The target is the bacterial UPF0235 protein A2W34_04650.

Target sequence: MGRLRLHVTPGAREEGIAGWRGESLRLKVRERPQKGRANEAVIRLLARRLGIPRASIGIVHGAGSRDKLVEVEGFSDEELRSGLGPAAH

Starting nanobody, numbered sequentially along the chain: QVQLVESGGGLVQAGGSLRLSCAASGSISNVMVEGWYRQAPGKQRELVATITKRGKIFYADSVKGRFTISRDNAKNTVYLQMNSLKPEDTAVYYCRHLILPRGSFVEYWGQGTQVTVSS

Here is the predicted structure of the unmutated complex.
Amino acid sequence: MGRLRLHVTPGAREEGIAGWRGESLRLKVRERPQKGRANEAVIRLLARRLGIPRASIGIVHGAGSRDKLVEVEGFSDEELRSGLGPAAH
Amino acid sequence: QVQLVESGGGLVQAGGSLRLSCAASGSISNVMVEGWYRQAPGKQRELVATITKRGKIFYADSVKGRFTISRDNAKNTVYLQMNSLKPEDTAVYYCRHLILPRGSFVEYWGQGTQVTVSS
């Protein structure tokens, strides 16, 4: 299980991964934050990017917060950090 | 770069079996996820099965119990064994690799292989 800290901007015009800020990966989703819709969009976006099913990604902390901790099956913390960030080095 | 070549598609009667192969060649480094997707005419491409570097395997609900993904690391080949095929399994099947080189994740796709299941 890899761990991934997120900062989520709901209701954005365009969805996508917006790069790292410190230890948090910034994500934008179109969905509004209410009724779990933004959380579903976050999981869908990551699952699509990684090529794994949505069930492999779980929000473990901060389900009601813009700042979330997710766990990702099949990856390490280091692999997620390297792979989802910009090609900085 | 990496090239992926799918094989094993074809025409089969409902209830039959096919085995798809995806051979990877080129500068292969640090493959994180290998997977099979399919796209039927007029539909979006959907995930069928994946296997991660650490051996975690996932299946779409529609294929669980009928399809099996496996990997032969010595041959750089991933397989999809498809049993109990149904007409709704008819699609072009694509192999995908997610690779972690010296940068961010990079994805590669094969050209696809047609699977047609007749009733």

The structures and binding effects described here are all computed, and none is an experimental measurement.

## Trial 1: Pro101

Changing the binder's proline 101 to arginine, in CDR3, improves predicted binding. Neither side chain has a steady contact with the target, so there is no direct explanation. Elsewhere, binder Arg54 gains contact with target Phe75, while binder Leu100 leaves target Glu79. Removing proline's backbone restraint may let the loop settle differently. Arg101 is carried forward.

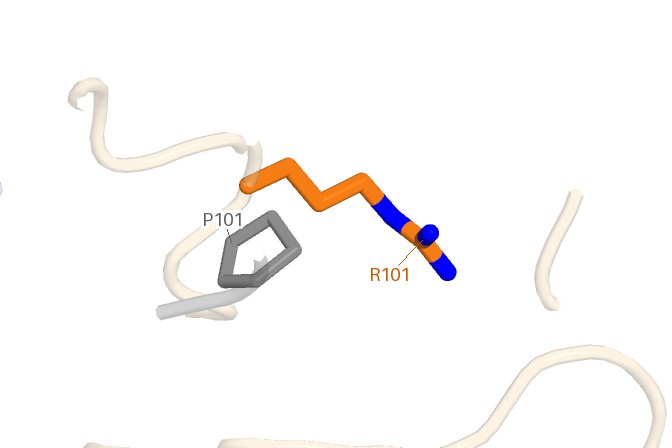
Proline 101 to arginine, with the old side chain gray and the new one orange; target residues, blue in the close-ups, are too distant to appear here. In every panel, a dashed line is a polar contact in that particular model; the text goes by what most predictions agree on, which may be fewer bonds.

## Trial 2: Ser104

With serine 104 changed to threonine, also in CDR3, the design ranks higher. Serine only grazes the target here, whereas threonine hydrogen-bonds to target Arg49 and the Gly85 backbone and rests against Ala87. Binder Thr52 also gains a hydrogen bond to the target's Gly74 backbone. The added methyl branch plausibly steadies the side chain, and Thr104 joins the running best.

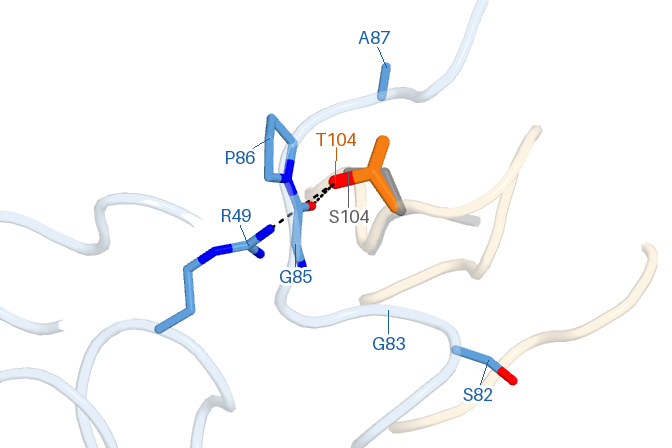
Serine 104 to threonine, with target Arg49, Gly85 and Ala87.

## Trial 3: Val33

Changing valine 33 to tyrosine in CDR1 is predicted to destabilize the complex severely. Valine lies against target Phe75. Tyrosine keeps that contact, reaches Ile52 and Pro53, and hydrogen-bonds to Ser56 and the Glu73 backbone. But the pose shifts, and the binder loses Thr52's hydrogen bond and Lys56's salt bridge to target Glu73. The ring probably wins its contacts by displacing its neighbors, so valine stays.

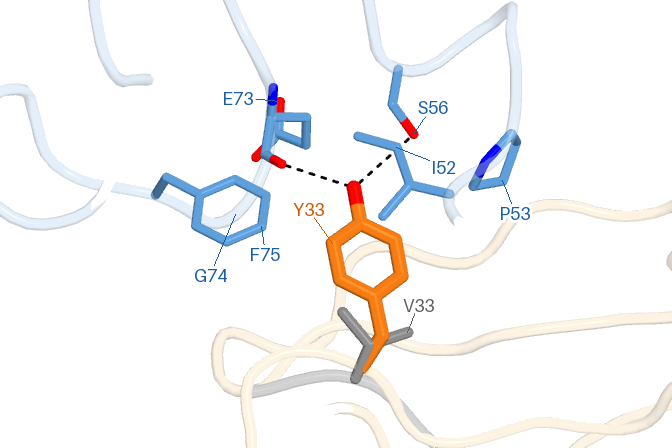
Valine 33 to tyrosine, with the old binder laid onto the new pose, near target Ile52, Ser56, Glu73 and Phe75.

## Trial 4: Arg102

Predicted binding is essentially unchanged when arginine 102 becomes asparagine. This CDR3 arginine only brushes the target's terminal Ala88 and His89, and asparagine finds no steady partner. The positive charge seems to contribute little, and the running best stands.

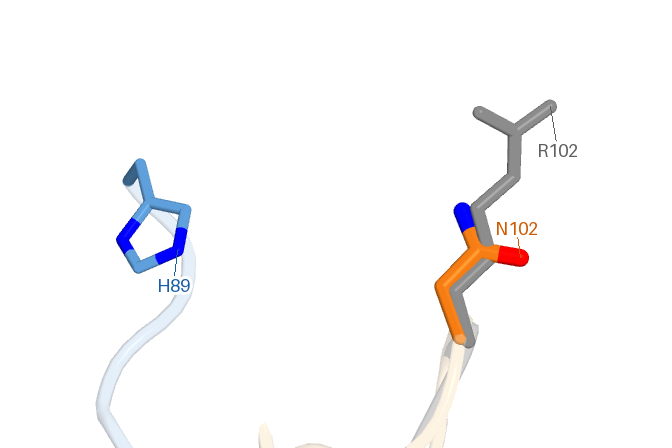
Arginine 102 to asparagine, beside target His89.

## Trial 5: Val33

The change of valine 33 to proline ranks far lower. Proline still meets target Phe75, but binder Lys56 loses its salt bridge to target Glu73, as it does with tyrosine. Proline lacks a backbone NH and may distort the base of CDR1. Both substitutions suggest that valine helps position the surrounding residues, and it is retained.

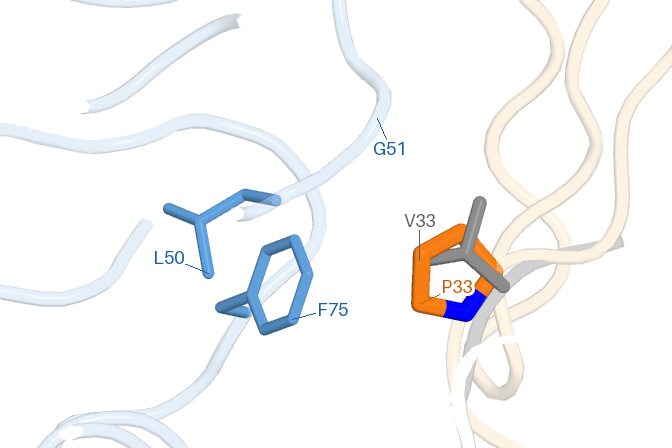
Valine 33 to proline, with target Leu50, Gly51 and Phe75.

## Trial 6: Phe105

Replacing phenylalanine 105 with methionine in CDR3 sharply reduces predicted binding. The ring nestles among target Leu50, Phe75, Gly83 and Leu84, while its backbone hydrogen-bonds to Arg49 and the Gly83 backbone. Methionine keeps the other nonpolar contacts but loses Leu84 and both bonds, and binder Thr104 loses its hydrogen bonds too. A flexible chain apparently cannot anchor the loop as this ring does, so phenylalanine remains.

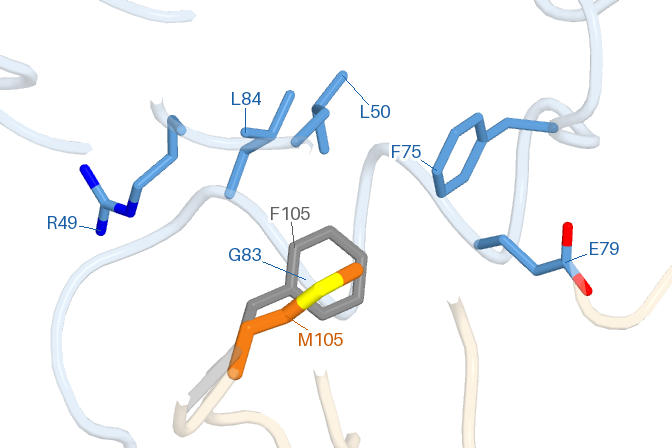
Phenylalanine 105 to methionine, among target Arg49, Leu50, Phe75, Gly83 and Leu84.

## Trial 7: Leu98

Leucine 98 to asparagine, in CDR3, ranks far below the running best. Leucine makes nonpolar contact with target Leu50; asparagine instead hydrogen-bonds to the backbone of Arg49 and Leu50. Binder Arg96 and Phe105 both lose their bonds to target Arg49, with Arg96 picking up the Arg48 backbone. The amide probably competes with existing donors while giving up hydrophobic burial. Leucine is kept.

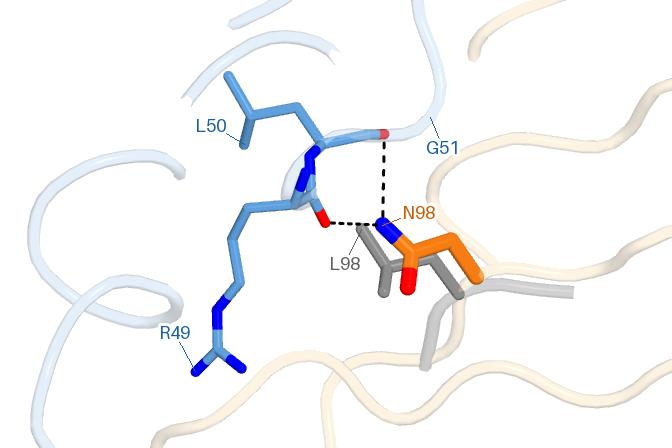
Leucine 98 to asparagine, with target Arg49, Leu50 and Gly51.

## Trial 8: Phe58

Changing phenylalanine 58 to leucine in CDR2 is predicted to destabilize the complex greatly. The ring spreads across target Ile52, Pro53, Ser56 and Glu73, whereas leucine reaches only Pro53. Being hydrophobic seems insufficient on a patch that suits a broad, flat face. The running best keeps its phenylalanine.

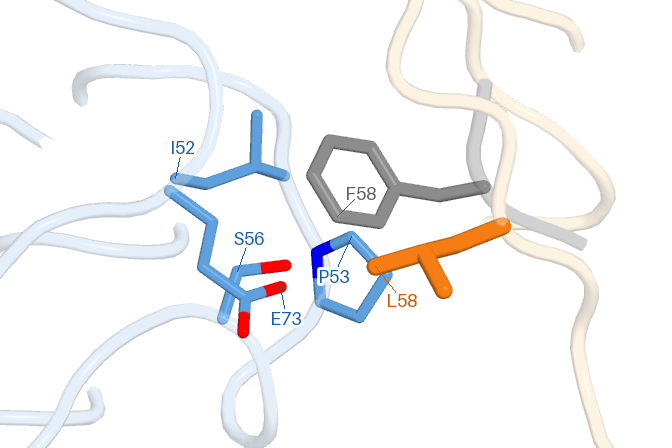
Phenylalanine 58 to leucine, facing target Ile52, Pro53, Ser56 and Glu73.

## Trial 9: Arg96

Predicted binding is reduced when arginine 96, at the base of CDR3, becomes proline. Arginine hydrogen-bonds to the backbone of target Arg49 and Leu50, at the end of a helix, where free carbonyls welcome a positive donor. Proline makes no steady contact, and binder Thr104 also lets go of target Gly85 and Ala87. Both the missing donor and backbone strain could contribute. Arginine stays.

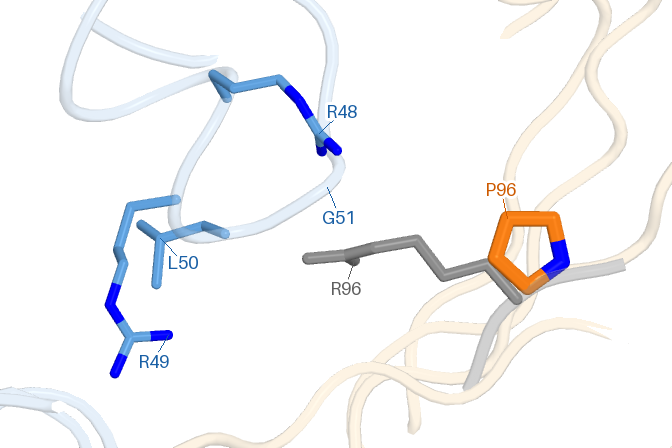
Arginine 96 to proline, near target Arg48, Arg49, Leu50 and Gly51.

## Trial 10: Met32

The design ranks lower with methionine 32 changed to phenylalanine in CDR1. Methionine lies along target Glu79, and phenylalanine keeps that contact while adding Phe75. The contacts do not explain the decline, though a rigid ring may suit this spot beside a charged residue less well. The change is dropped.

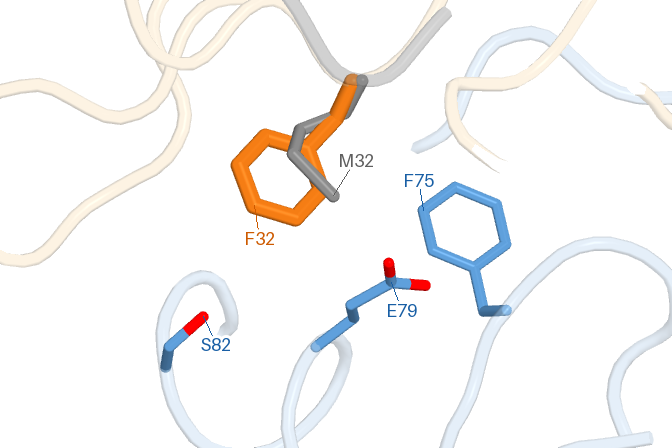
Methionine 32 to phenylalanine, with target Phe75, Glu79 and Ser82.

## Trial 11: Phe105

Changing phenylalanine 105 to tryptophan reduces predicted binding, though less than methionine does. The indole retains target Leu50, Phe75 and the backbone bond to Gly83, and reaches Glu79, but gives up Leu84 and the bond to Arg49. Binder Thr104 also loses its hold on the target. The site appears to prefer a ring of phenylalanine's size, and phenylalanine is kept.

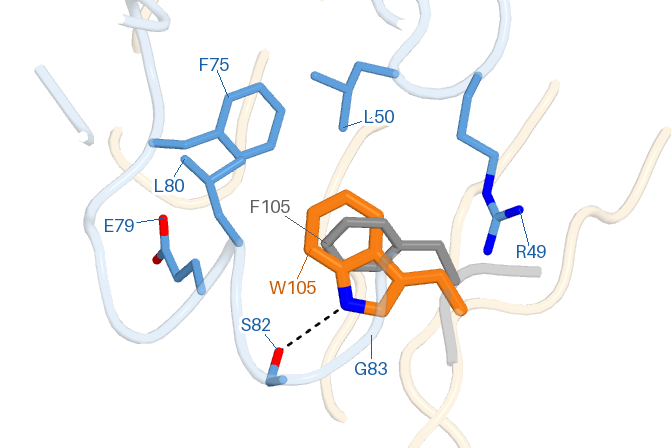
Phenylalanine 105 to tryptophan, among target Leu50, Phe75, Glu79 and Gly83.

## Trial 12: Arg102

Arginine 102 to glutamine ranks about level with the running best. Like asparagine, glutamine trades a fleeting touch on the target's tail for no steady contact. The position looks tolerant of neutral polar residues, but with nothing gained, arginine remains.

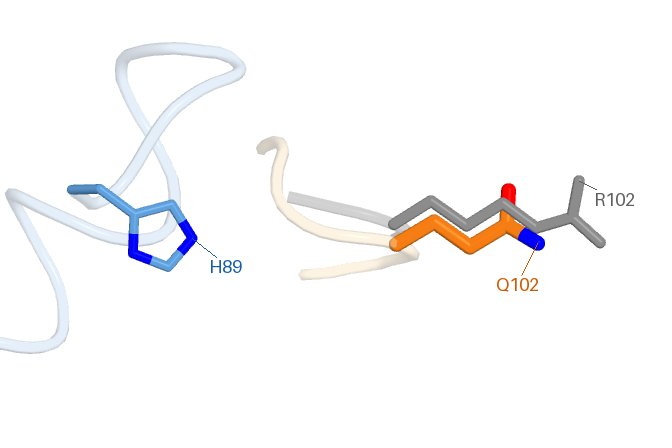
Arginine 102 to glutamine, beside target His89.

## Trial 13: Thr104

Turning threonine 104 into phenylalanine is predicted to destabilize the complex. The hydrogen bonds to target Arg49 and Gly85 and the contact with Ala87 give way to a backbone bond with Ser82. Binder Phe105 also loses its bond to target Arg49. The ring is probably too bulky for the loop to sit as before, so threonine stays.

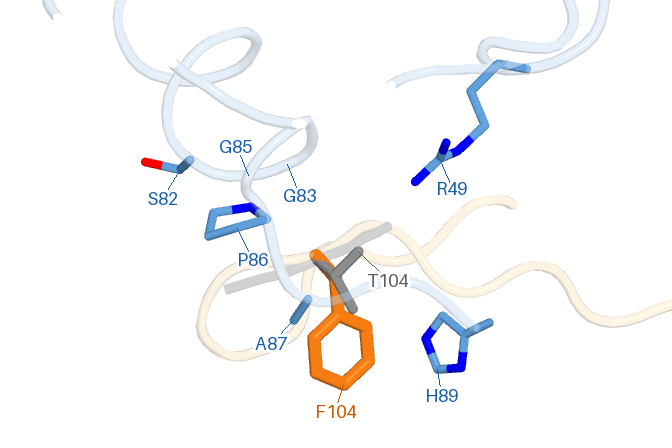
Threonine 104 to phenylalanine, with target Arg49, Ser82, Gly85 and Ala87.

## Trial 14: Arg54

Arginine 54 to histidine, in CDR2, ranks lower. Arginine runs along target Phe75 and Ser76 and forms a salt bridge with Glu79. Histidine touches and hydrogen-bonds to Glu79 alone, and binder Thr52 loses its bond to target Gly74. Shorter and mostly neutral, histidine likely lacks both the reach and the charge. Arginine is retained.

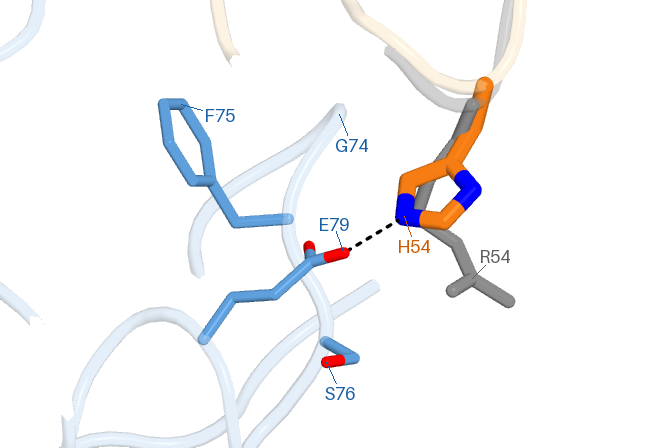
Arginine 54 to histidine, with target Phe75, Ser76 and Glu79.

## Trial 15: Gly103

Predicted binding is reduced by changing glycine 103 to aspartate in CDR3. Both residues only skim the target around Ser82, Gly85 and Pro86, but with aspartate, binder Thr104 loses its bond to the target's Gly85 backbone. Glycine may allow a turn that places its neighbor well, and it stays in the running best.

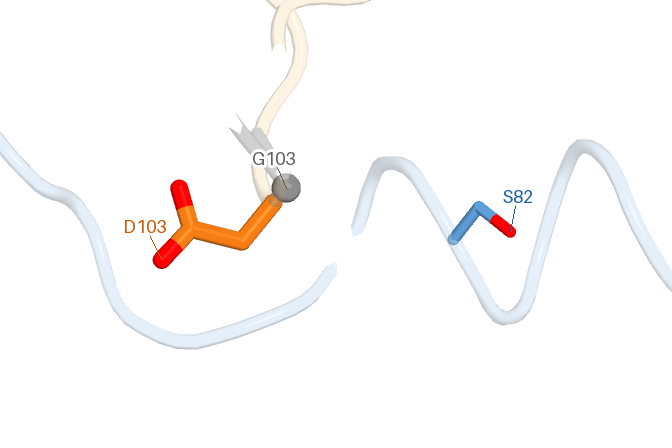
Glycine 103 to aspartate, near target Ser82.

## Trial 16: Lys56

With lysine 56 changed to serine in CDR2, the design ranks lower. Lysine forms a salt bridge with target Glu73 and leans on Gly74, while serine hardly reaches either. Binder Arg54 picks up contact with target Gly74, but that apparently cannot replace the charge pair. Lysine is kept.

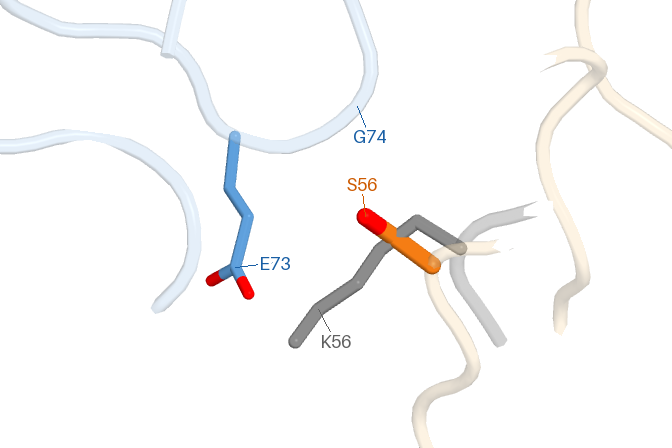
Lysine 56 to serine, with target Glu73 and Gly74.

## Trial 17: Leu100

Leucine 100 to valine, in CDR3, leaves predicted binding about the same. Both side chains rest against target Ser82, although binder Phe105 loses contact with target Phe75. A smaller aliphatic group seems sufficient here, but the running best retains leucine.

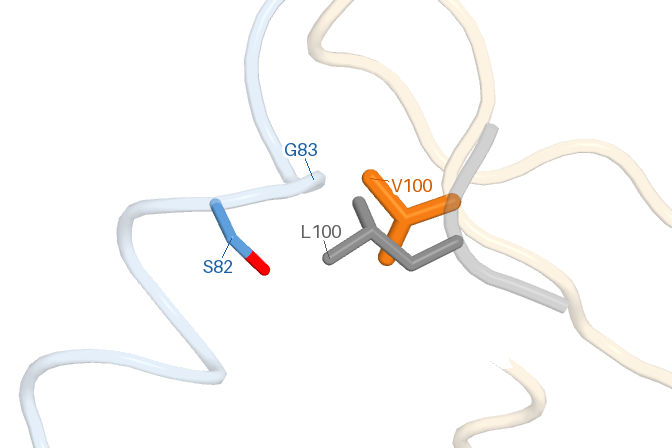
Leucine 100 to valine, beside target Ser82 and Gly83.

## Trial 18: Thr104

Changing threonine 104 to isoleucine makes no appreciable difference to the ranking. Isoleucine lies against target Gly85, without threonine's hydrogen bonds or its Ala87 contact. Since serine and phenylalanine both rank below threonine, the beta branch that isoleucine shares with it may matter more than the hydroxyl. Threonine remains.

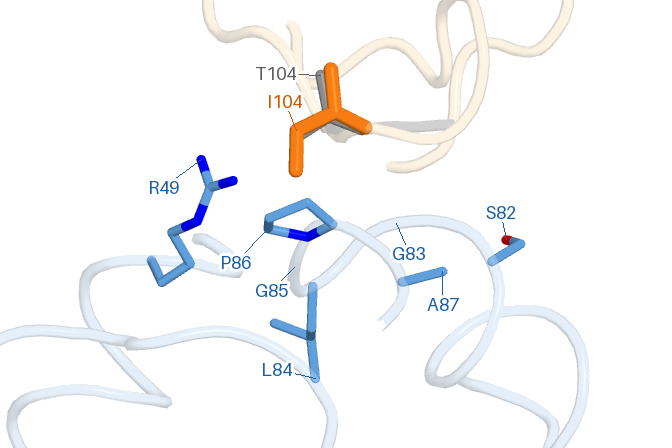
Threonine 104 to isoleucine, with target Arg49, Gly85 and Ala87.

## Trial 19: Lys53

Changing lysine 53 to arginine in CDR2 is predicted to stabilize the complex. Each side chain makes only glancing contact with target Glu79, and binder Phe105 loses contact with target Phe75, so the contacts do not account for the gain. Arginine's broader charged group might suit the nearby carboxylate better. Arg53 is carried forward.

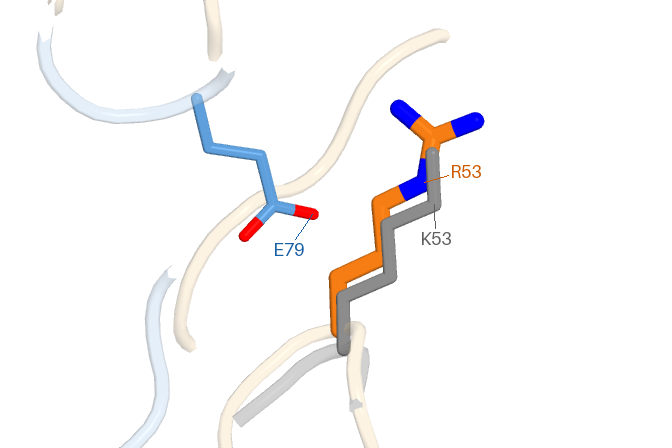
Lysine 53 to arginine, near target Glu79.

## The resulting design and what the target wants

The best design overall combines proline 101 to arginine, serine 104 to threonine and lysine 53 to arginine. It ranks far higher than the starting nanobody, and its interface is predicted with confidence.

Final sequence: QVQLVESGGGLVQAGGSLRLSCAASGSISNVMVEGWYRQAPGKQRELVATITRRGKIFYADSVKGRFTISRDNAKNTVYLQMNSLKPEDTAVYYCRHLILRRGTFVEYWGQGTQVTVSS

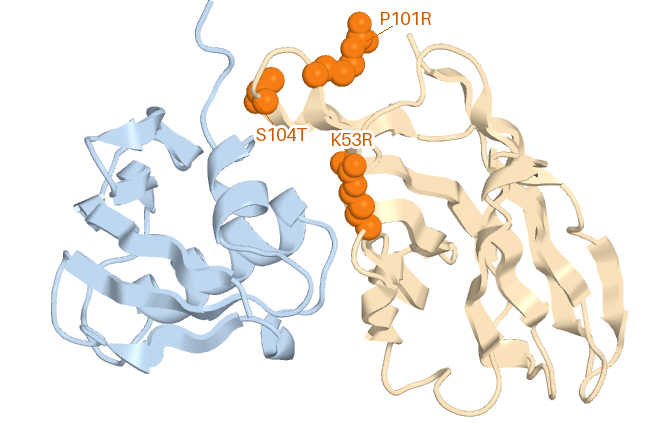
The whole final complex, with the target pale blue, the binder pale orange and the side chains that differ from the start as orange spheres.

The predictions favor a closely fitted nonpolar core. On the binder, that means phenylalanine at 105 against target Leu50, Gly83 and Leu84, phenylalanine at 58 across target Ile52 and Pro53, leucine at 98 on target Leu50, and a compact valine at 33 on target Phe75.

Around this core, they favor long, positive side chains: binder Lys56 for target Glu73, Arg54 and Arg53 near target Glu79, and Arg96 for the backbone of target Arg49. In CDR3, they prefer glycine at 103, a beta-branched residue at 104, and arginine over proline at 101. Binder positions 100 and 102 tolerate the modest changes tried.

The models disfavor bulky rings at binder positions 32, 33 and 104, proline at 33 or 96, an amide at 98, aspartate at 103, and shorter side chains at 54 and 56. Either replacing a core phenylalanine with a nonaromatic chain or enlarging the one at 105 reduces predicted binding. Extra contacts alone are a poor guide, particularly when they come at the expense of neighboring ones.